The target is a Crp-type helix-turn-helix domain-containing protein from a Gemmatimonadota bacterium, and the sequence may represent just one domain.

Target sequence: MSRRLRRVDEKVGSLVLLDVNGRVAQLLLDLADEAGSDKITRRLTHHTIAQMIGSSRETVSRTMRELVDRGYIEISRREILIRDRAALEASAGRS

Starting antibody Fv: VH: EVQLVQSGPELKKPGASVKVSCKASGYTSTSKRMNWVRQAPGQGLEWMGWIRTDTGKTTYADDFKGRFVFSLDTSVSTAYLQISSLKAEDTAVYYCERSFLYGNWGQGTLVTVSS VL: DIQVTQSPSSLSASVGDRVTITCITSTDDLTYLNWYQQKPGKVPKLLISGASFLQPGVPSRFSGSGSGTDFTLTISSLQPEDVATYYCLQDNYLLATFGQGTKVEIK

Predicted complex (target, then binder):
């Protein structure tokens, strides 16, 4: 009960205070936590991510590309793998 | 800003091998993907594949699986493209490029294969 | 394989004309699309990244738009220095594919 409600409260607070980079990072961490895995297999597009965090598809596309280039995540065949969770948490303000 | 400096032009006979170098000069700490792109005379751009400079992991486009090998020497910040068993149709300019994010292209290396 | 269809293959227009080049991709998944300009004997130059982000130093007459599988490069008022071949590039984080190219000429 308390852990689940606390996580929801942290998500709302983080999304309000974060830039797009942080909001994308927070979303990916939340999806991974819900799945119990660093592999996110839920179908996502840049468009759906943009809708979820209140940004444009183009801004999300560039942000995701930078995360992959830095090695924080890996994307293959629509699967998103968190490669450096600590770095992604830092981007989301969770650390 | 990163600059990519490639080795000079090569003239080879069919059946030989060639190794093209791409040296990153300046500061290189942020971009981890090095792409290779081919352009045959009068033709369009062809993506050949990439190598990750942090892990050495490679991916090749289907048409470039086999005779084309990407490698790294991180001690001198250099990526390599090796082409074995050269054919006349390998005559082209070969470019290295970083990540497709910022427009960092090498100057190109002309490889000419003729008997 | 991922397919990219770029059109037209060539065009001829007058100085001041609006020019539109289209790139259609075979998939809508997590994709990143760039536009490049290449003049004869020169390396390709990145104009637009991520469908719509104009690169520093690129004239504002160039713009990019599109979503899903349909992407457009527009030159609002063609100039003589814009004579070149233009390429789109689709990158899905594993594989990348260039369009066939569009040669732009002045009438």
């Amino acid at each position: 009960m308390s852990r689940r409600l606390r996580r929801v409260d942290e998500k709302v607070g983080s999304l309000v205070l974060l830039d797009v980079n942080g909001r994308v990072a927070q979303l990916l961490l939340d999806l991974a936590d819900e799945a119990g895995s660093d592999k996110i297999t839920r179908r996502l597009t840049h468009h759906t991510i943009a809708q979820m965090i209140g940004s444009s598809r183009e801004t999300v596309s560039r942000t995701m590309r930078e995360l992959v280039d830095r090695g924080y995540i890996e994307i293959s065949r629509r699967e998103i793998l968190i490669r450096d969770r600590a770095a992604l948490e830092a981007s989301a303000g969770r650390s | 800003e990163v600059q990519l400096v490639q080795s000079g032009p090569e003239l080879k006979k069919p059946g030989a091998s060639v190794k093209v170098s791409c040296k990153a000069s300046g500061y290189t700490s942020t971009s981890k993907r090095m792409n290779w792109v081919r352009q045959a005379p009068g033709q369009g751009l062809e993506w050949m594949g990439w190598i990750r400079t942090d892990t050495g992991k490679t991916t090749y486009a289907d048409d470039f699986k086999g005779r084309f090998v990407f490698s790294l020497d991180t001690s001198v910040s250099t990526a390599y493209l090796q082409i074995s068993s050269l054919k006349a149709e390998d005559t082209a300019v070969y470019y290295c490029e970083r990540s497709f994010l910022y427009g960092n292209w090498g100057q190109g290396t002309l490889v000419t294969v003729s008997s | 394989d991922i397919q990219v269809t770029q059109s037209p293959s060539s065009l001829s227009a007058s100085v001041g004309d609006r020019v539109t080049i289209t790139c259609i991709t075979s998939t809508d998944d997590l994709t990143y699309l760039n536009w490049y300009q290449q003049k004869p004997g020169k390396v390709p130059k990145l104009l637009i990244s991520g469908a719509s982000f104009l690169q520093p130093g690129v004239p504002s007459r160039f713009s990019g738009s599109g979503s899903g599988t349909d992407f457009t490069l527009t030159i609002s008022s063609l100039q003589p220095e814009d004579v070149a071949t233009y390429y789109c590039l689709q990158d899905n984080y594993l594989l990348a594919t260039f369009g066939q190219g569009t040669k732009v000429e002045i009438k």

The site centres on a helical stretch from Arg57 to Asp69, flanked by residues around His46 and by strand residues including Glu74 and Ile75. Numbering runs sequentially along each chain. All structures and effects come from computational prediction, and none is confirmed by experiment.

## Design 1: light-chain L30V

The L30V variant, modelled with the target, is seemingly a far weaker binder than the start. Leu30 in CDR-L1 rests against the target's Thr45, His46, Ile75 and Ile80, whereas the valine variant cannot be placed reliably. The shorter side chain probably underfills this largely nonpolar patch.

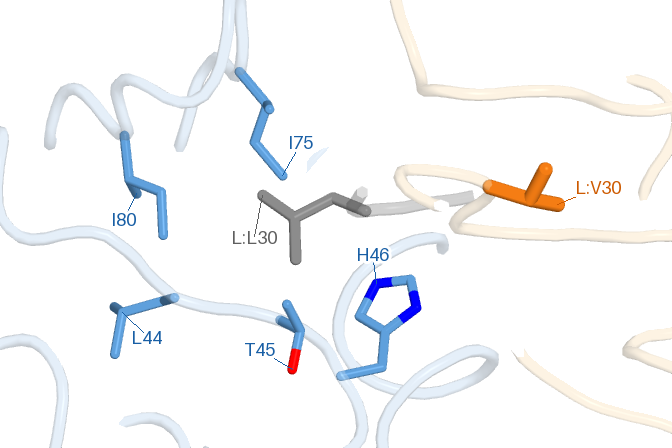
Light-chain L30V overlaid on the earlier pose near target Thr45, His46, Ile75 and Ile80, with the old side chain gray, the new one orange and target residues blue. The close-ups each come from a single predicted structure, whose polar contacts are dashed; only those that persist from model to model count as bonds in the text.

## Design 2: heavy-chain Y102R, light-chain L30F

Following Y102R and L30F, predicted binding is about unchanged. In CDR-H3, Arg102 forms a salt bridge with target Glu66, which tyrosine only grazes. Phe30 keeps most of leucine's contacts, trading Ile80 for Leu44. Elsewhere, hydrogen bonds involving target Val68 and His46 disappear. Gains and losses may cancel, and the start remains the best design so far.

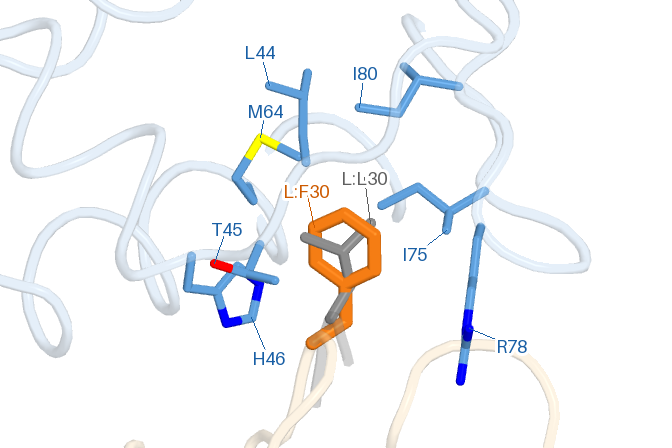
Light-chain L30F beside target Leu44, Thr45, His46, Ile75 and Ile80.

## Design 3: heavy-chain S31G

Variant S31G is predicted to enhance affinity. Ser31 in CDR-H1 hardly reaches target Asp69, but glycine makes a backbone hydrogen bond to it. Heavy-chain Ser99 and Tyr102 also gain bonds to Asp69, and light-chain Asp29 pairs with target Arg43. Removing the side chain may let the loop settle closer. S31G is carried forward.

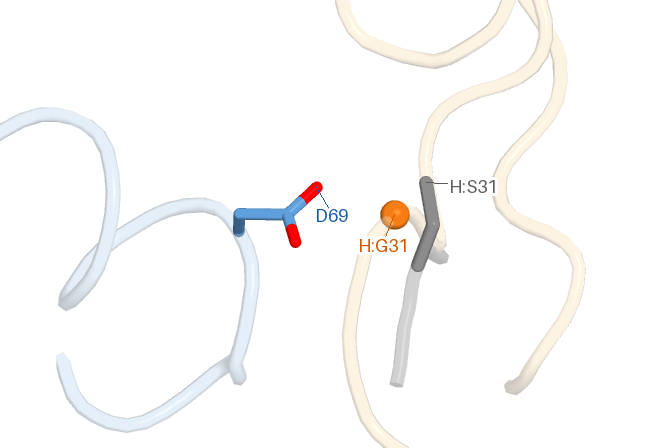
Heavy-chain S31G beside target Asp69.

## Design 4: heavy-chain G31D

My expectation is that G31D greatly weakens binding. Glycine's backbone bonds to target Asp69, while the aspartate variant has no dependable pose. A carboxylate here would plausibly crowd and repel Asp69, so Gly31 stays.

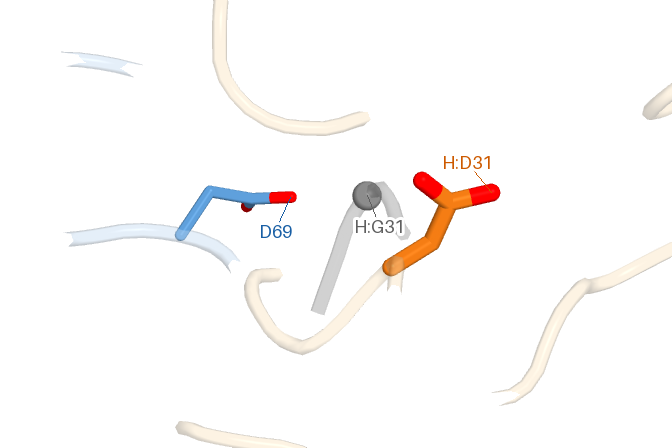
Heavy-chain G31D overlaid on the earlier pose near target Asp69.

## Design 5: light-chain F53Y

When F53Y is introduced, the modelled complex is about as tight as the best design so far. Phe53 in CDR-L2 lies against target Glu58, Thr59 and Arg62, and tyrosine holds no consistent contact. That loss costs little, suggesting a peripheral position. Phe53 is kept.

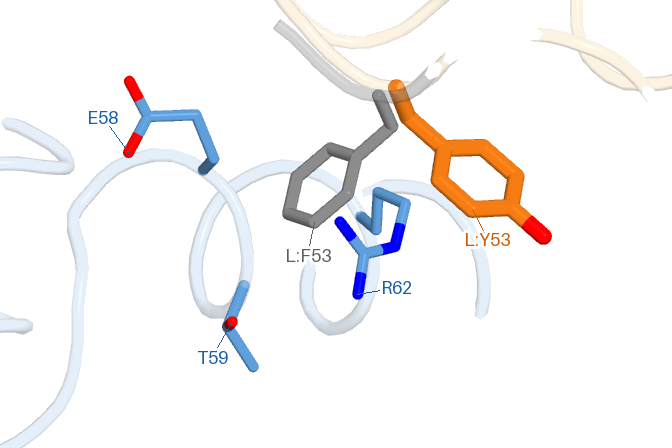
Light-chain F53Y beside target Glu58, Thr59 and Arg62.

## Design 6: heavy-chain R52K

The modelled R52K variant is seemingly a weaker binder. Arg52 in CDR-H2 hydrogen-bonds to the backbone of target Val68 and Asp69, but lysine finds no lasting partner. The light chain gains bonds to Ser61 and Arg65 while losing contacts with Arg43 and Leu44. Charge alone appears insufficient, perhaps because arginine's broad guanidinium can span neighbouring carbonyls. Arg52 stays.

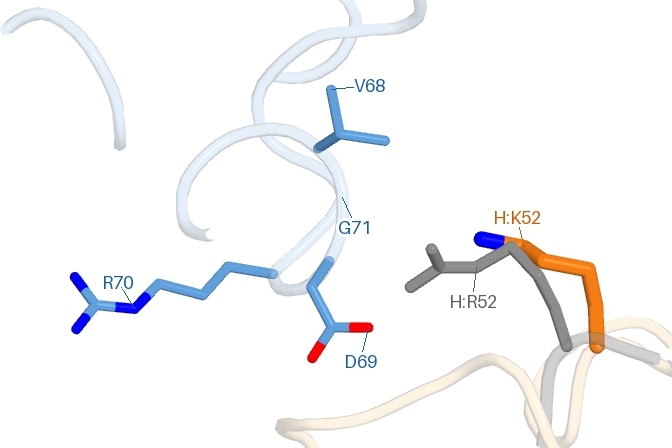
Heavy-chain R52K beside target Val68, Asp69, Arg70 and Gly71.

## Design 7: heavy-chain Y102M

Following Y102M, predicted binding is severely impaired. Tyr102 hydrogen-bonds to target Asp69, and with methionine the binding mode becomes uncertain. Arginine is tolerated here in design 2, alongside another mutation, so the position may need a polar group able to engage a nearby acid. The mutation is dropped.

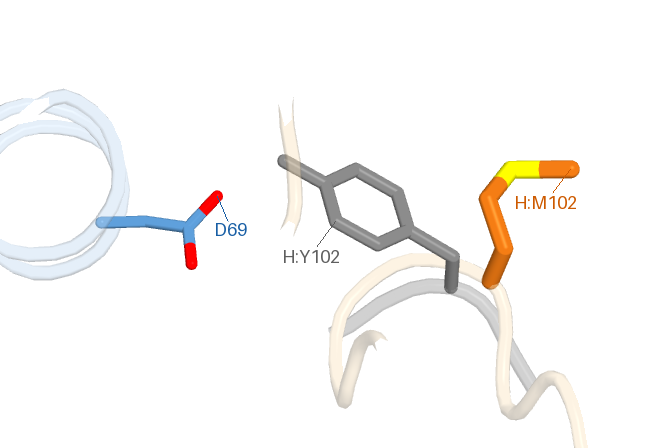
Heavy-chain Y102M beside target Asp69.

## Design 8: light-chain G50I and Y93R

The variant with G50I and Y93R is predicted to lower affinity sharply. Gly50 in CDR-L2 only skims target Glu58 and Ser61. Tyr93 in CDR-L3 hydrogen-bonds to His46 and nestles against it, Met64, Arg65, Val68 and Ile75. No reliable pose emerges. Arginine seems ill suited to that partly hydrophobic pocket, but either mutation could be responsible, and neither is kept.

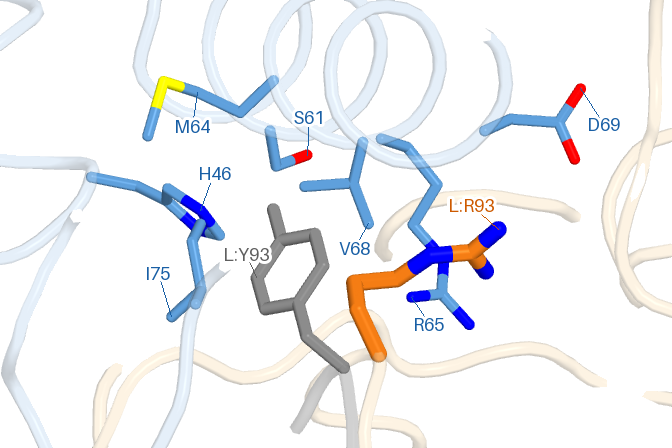
Light-chain Y93R overlaid on the earlier pose among target His46, Met64, Arg65, Val68 and Ile75.

## Design 9: light-chain Y93F

I expect Y93F to weaken binding greatly. Phenylalanine retains the ring but lacks the hydroxyl, and the variant no longer settles convincingly on the target. This suggests that the hydrogen bond to target His46 matters beyond the surrounding packing. Tyr93 stays.

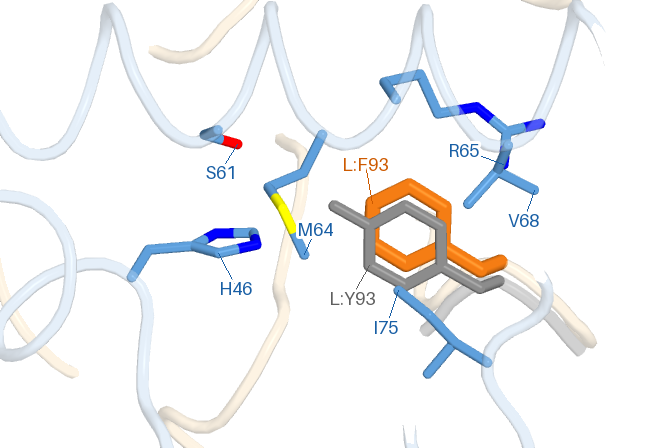
Light-chain Y93F among target His46, Met64, Arg65, Val68 and Ile75.

## Design 10: heavy-chain S99G

When S99G is introduced, the predicted complex is far weaker. Ser99 in CDR-H3 hydrogen-bonds to target Asp69, and the glycine variant lacks a trustworthy pose. Losing the hydroxyl, loosening the loop, or both could explain this. Serine is retained.

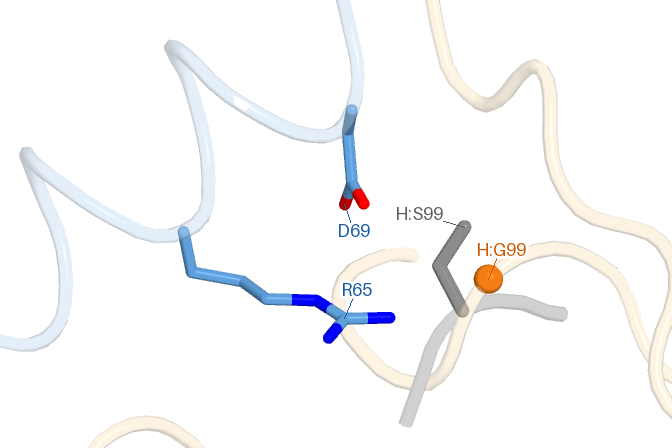
Heavy-chain S99G beside target Arg65 and Asp69.

## Design 11: heavy-chain R52I

The R52I variant is modelled as a much weaker binder, and is dropped. Isoleucine cannot reproduce arginine's bonds to the backbone of target Val68 and Asp69, and the antibody's placement becomes uncertain. Together with R52K, this points to a need for arginine's reach and hydrogen-bond donors.

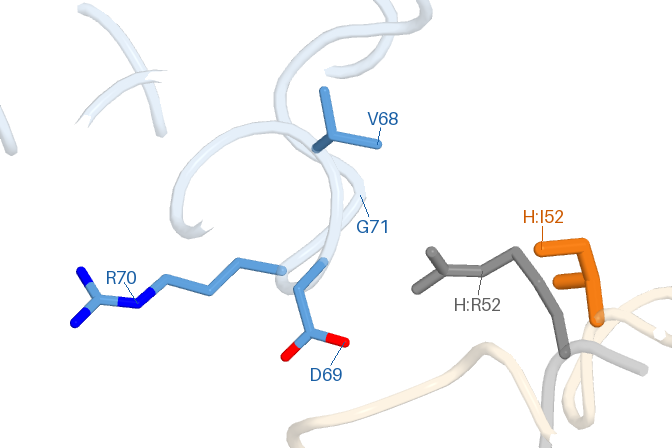
Heavy-chain R52I beside target Val68, Asp69, Arg70 and Gly71.

## Design 12: light-chain N92D

Following N92D, predicted binding improves. In CDR-L3, both asparagine and aspartate merely brush target Ile75. Light-chain Ser52 gains a hydrogen bond to Glu58, while some packing against Arg62 and Asp69 is lost. These contacts do not explain the gain, though added negative charge may suit an arginine-rich target. N92D joins S31G in the best design so far.

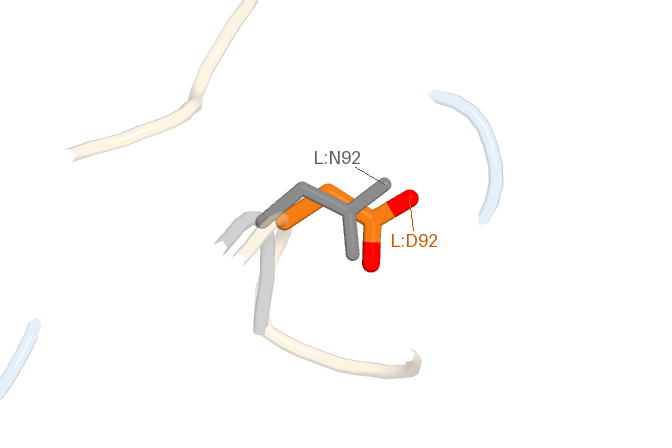
Light-chain N92D, with no target residue close enough to be drawn.

## Design 13: heavy-chain S99R, light-chain Y93V

The variant with S99R and Y93V is predicted to lower affinity greatly, and is set aside. It replaces Ser99, bonded to target Asp69, and Tyr93, bonded to His46, and yields no credible pose. Arginine may be too bulky near target Arg65, and valine too small for tyrosine's pocket, but their effects cannot be separated.

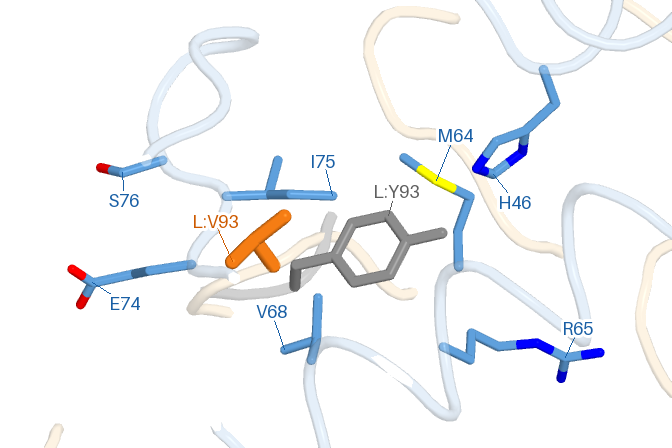
Light-chain Y93V overlaid on the earlier pose among target His46, Met64, Arg65, Val68 and Ile75.

## Design 14: light-chain G50F

My expectation is that G50F strengthens binding. Glycine scarcely meets the target, whereas phenylalanine lies against Ser61, Arg62 and Arg65. Light-chain Tyr32 gains a hydrogen bond to Arg65, although bonds to Glu58 and Arg57 are lost. A flat ring probably fills a gap and stacks well with the arginines. Isoleucine, tried only alongside Y93R, offers no clean comparison. G50F is carried forward.

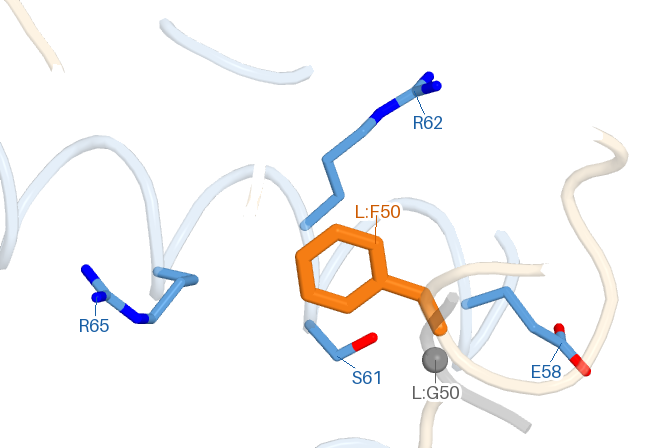
Light-chain G50F beside target Glu58, Ser61, Arg62 and Arg65.

## Design 15: heavy-chain S99D

When S99D is introduced, the modelled complex is far weaker. Serine bonds to target Asp69 and makes a backbone hydrogen bond with Arg65. Aspartate forms a salt bridge with Arg65 but sits close to the like-charged Asp69. Heavy-chain Arg52 also loses its bond to Val68, and Leu101 its packing on Asp69. Repulsion probably outweighs the new ion pair, so Ser99 stays.

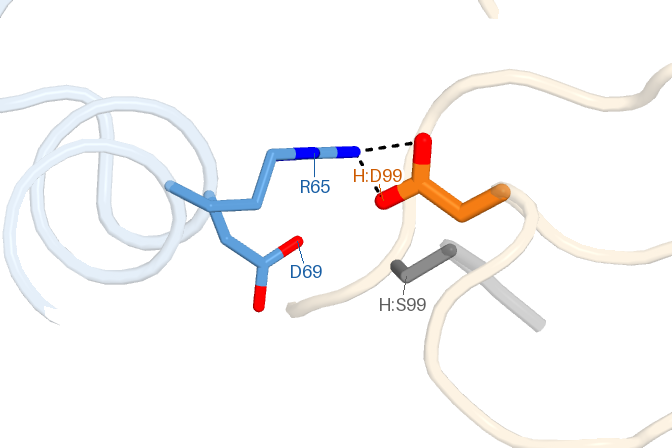
Heavy-chain S99D beside target Arg65 and Asp69.

## Design 16: heavy-chain K32P and F100K

The variant with K32P and F100K, modelled with the target, is seemingly a stronger binder. In CDR-H1, Pro32 rests against target Asp69, replacing lysine's backbone hydrogen bond. In CDR-H3, Phe100 has no consistent contact, but Lys100 lies along Arg65 and forms a salt bridge with Asp69. Light-chain Asp91 regains its salt bridge with Arg65, while heavy-chain Gly31 and Ser99 lose their bonds to the target. Lys100 may take over their role at Asp69, but neither mutation is tested alone. Both are kept.

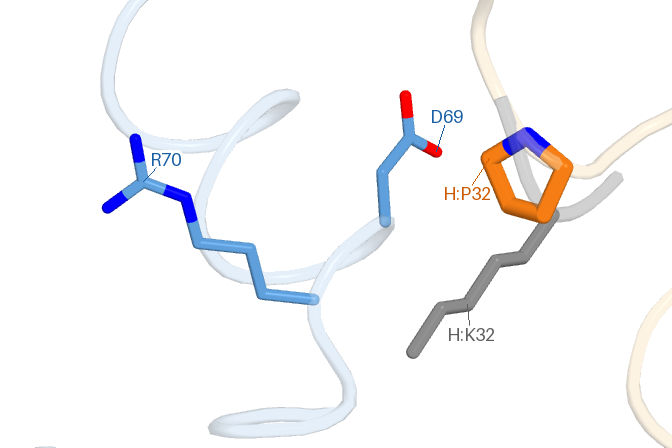
Heavy-chain K32P beside target Asp69 and Arg70.

## The overall best design

Design 16 carries heavy-chain S31G, K32P and F100K with light-chain G50F and N92D. It is predicted to bind far better than the start, with a confidently modelled interface.

Final sequence: VH: EVQLVQSGPELKKPGASVKVSCKASGYTSTGPRMNWVRQAPGQGLEWMGWIRTDTGKTTYADDFKGRFVFSLDTSVSTAYLQISSLKAEDTAVYYCERSKLYGNWGQGTLVTVSS VL: DIQVTQSPSSLSASVGDRVTITCITSTDDLTYLNWYQQKPGKVPKLLISFASFLQPGVPSRFSGSGSGTDFTLTISSLQPEDVATYYCLQDDYLLATFGQGTKVEIK

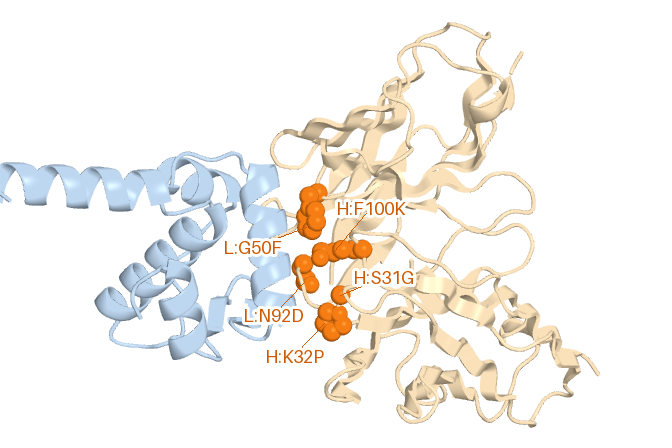
The final complex, with the target pale blue, the binder pale orange and side chains that differ from the start as orange spheres.

## What this target wants

On the light chain, the predictions favor Tyr93, with both ring and hydroxyl, in the pocket formed by target His46, Met64, Arg65, Val68 and Ile75. Position 30 suits a sizeable hydrophobic side chain such as leucine, and position 50 suits phenylalanine against Ser61, Arg62 and Arg65. Asp29 and Asp91 pair with target arginines, and Asp92 is favored for less clear reasons.

On the heavy chain, the predictions favor hydrogen-bond donors and positive charge around target Asp69: Arg52 for its backbone, and Lys100, introduced with Pro32, for its carboxylate. Gly31, Ser99 and a polar residue such as tyrosine at 102 are preferred, although their direct contacts do not persist in the final model.

The predictions argue against acids at heavy-chain 31 or 99, glycine at 99, methionine at 102, and lysine or isoleucine at 52. On the light chain, they disfavor shortening Leu30 or replacing Tyr93, even with phenylalanine.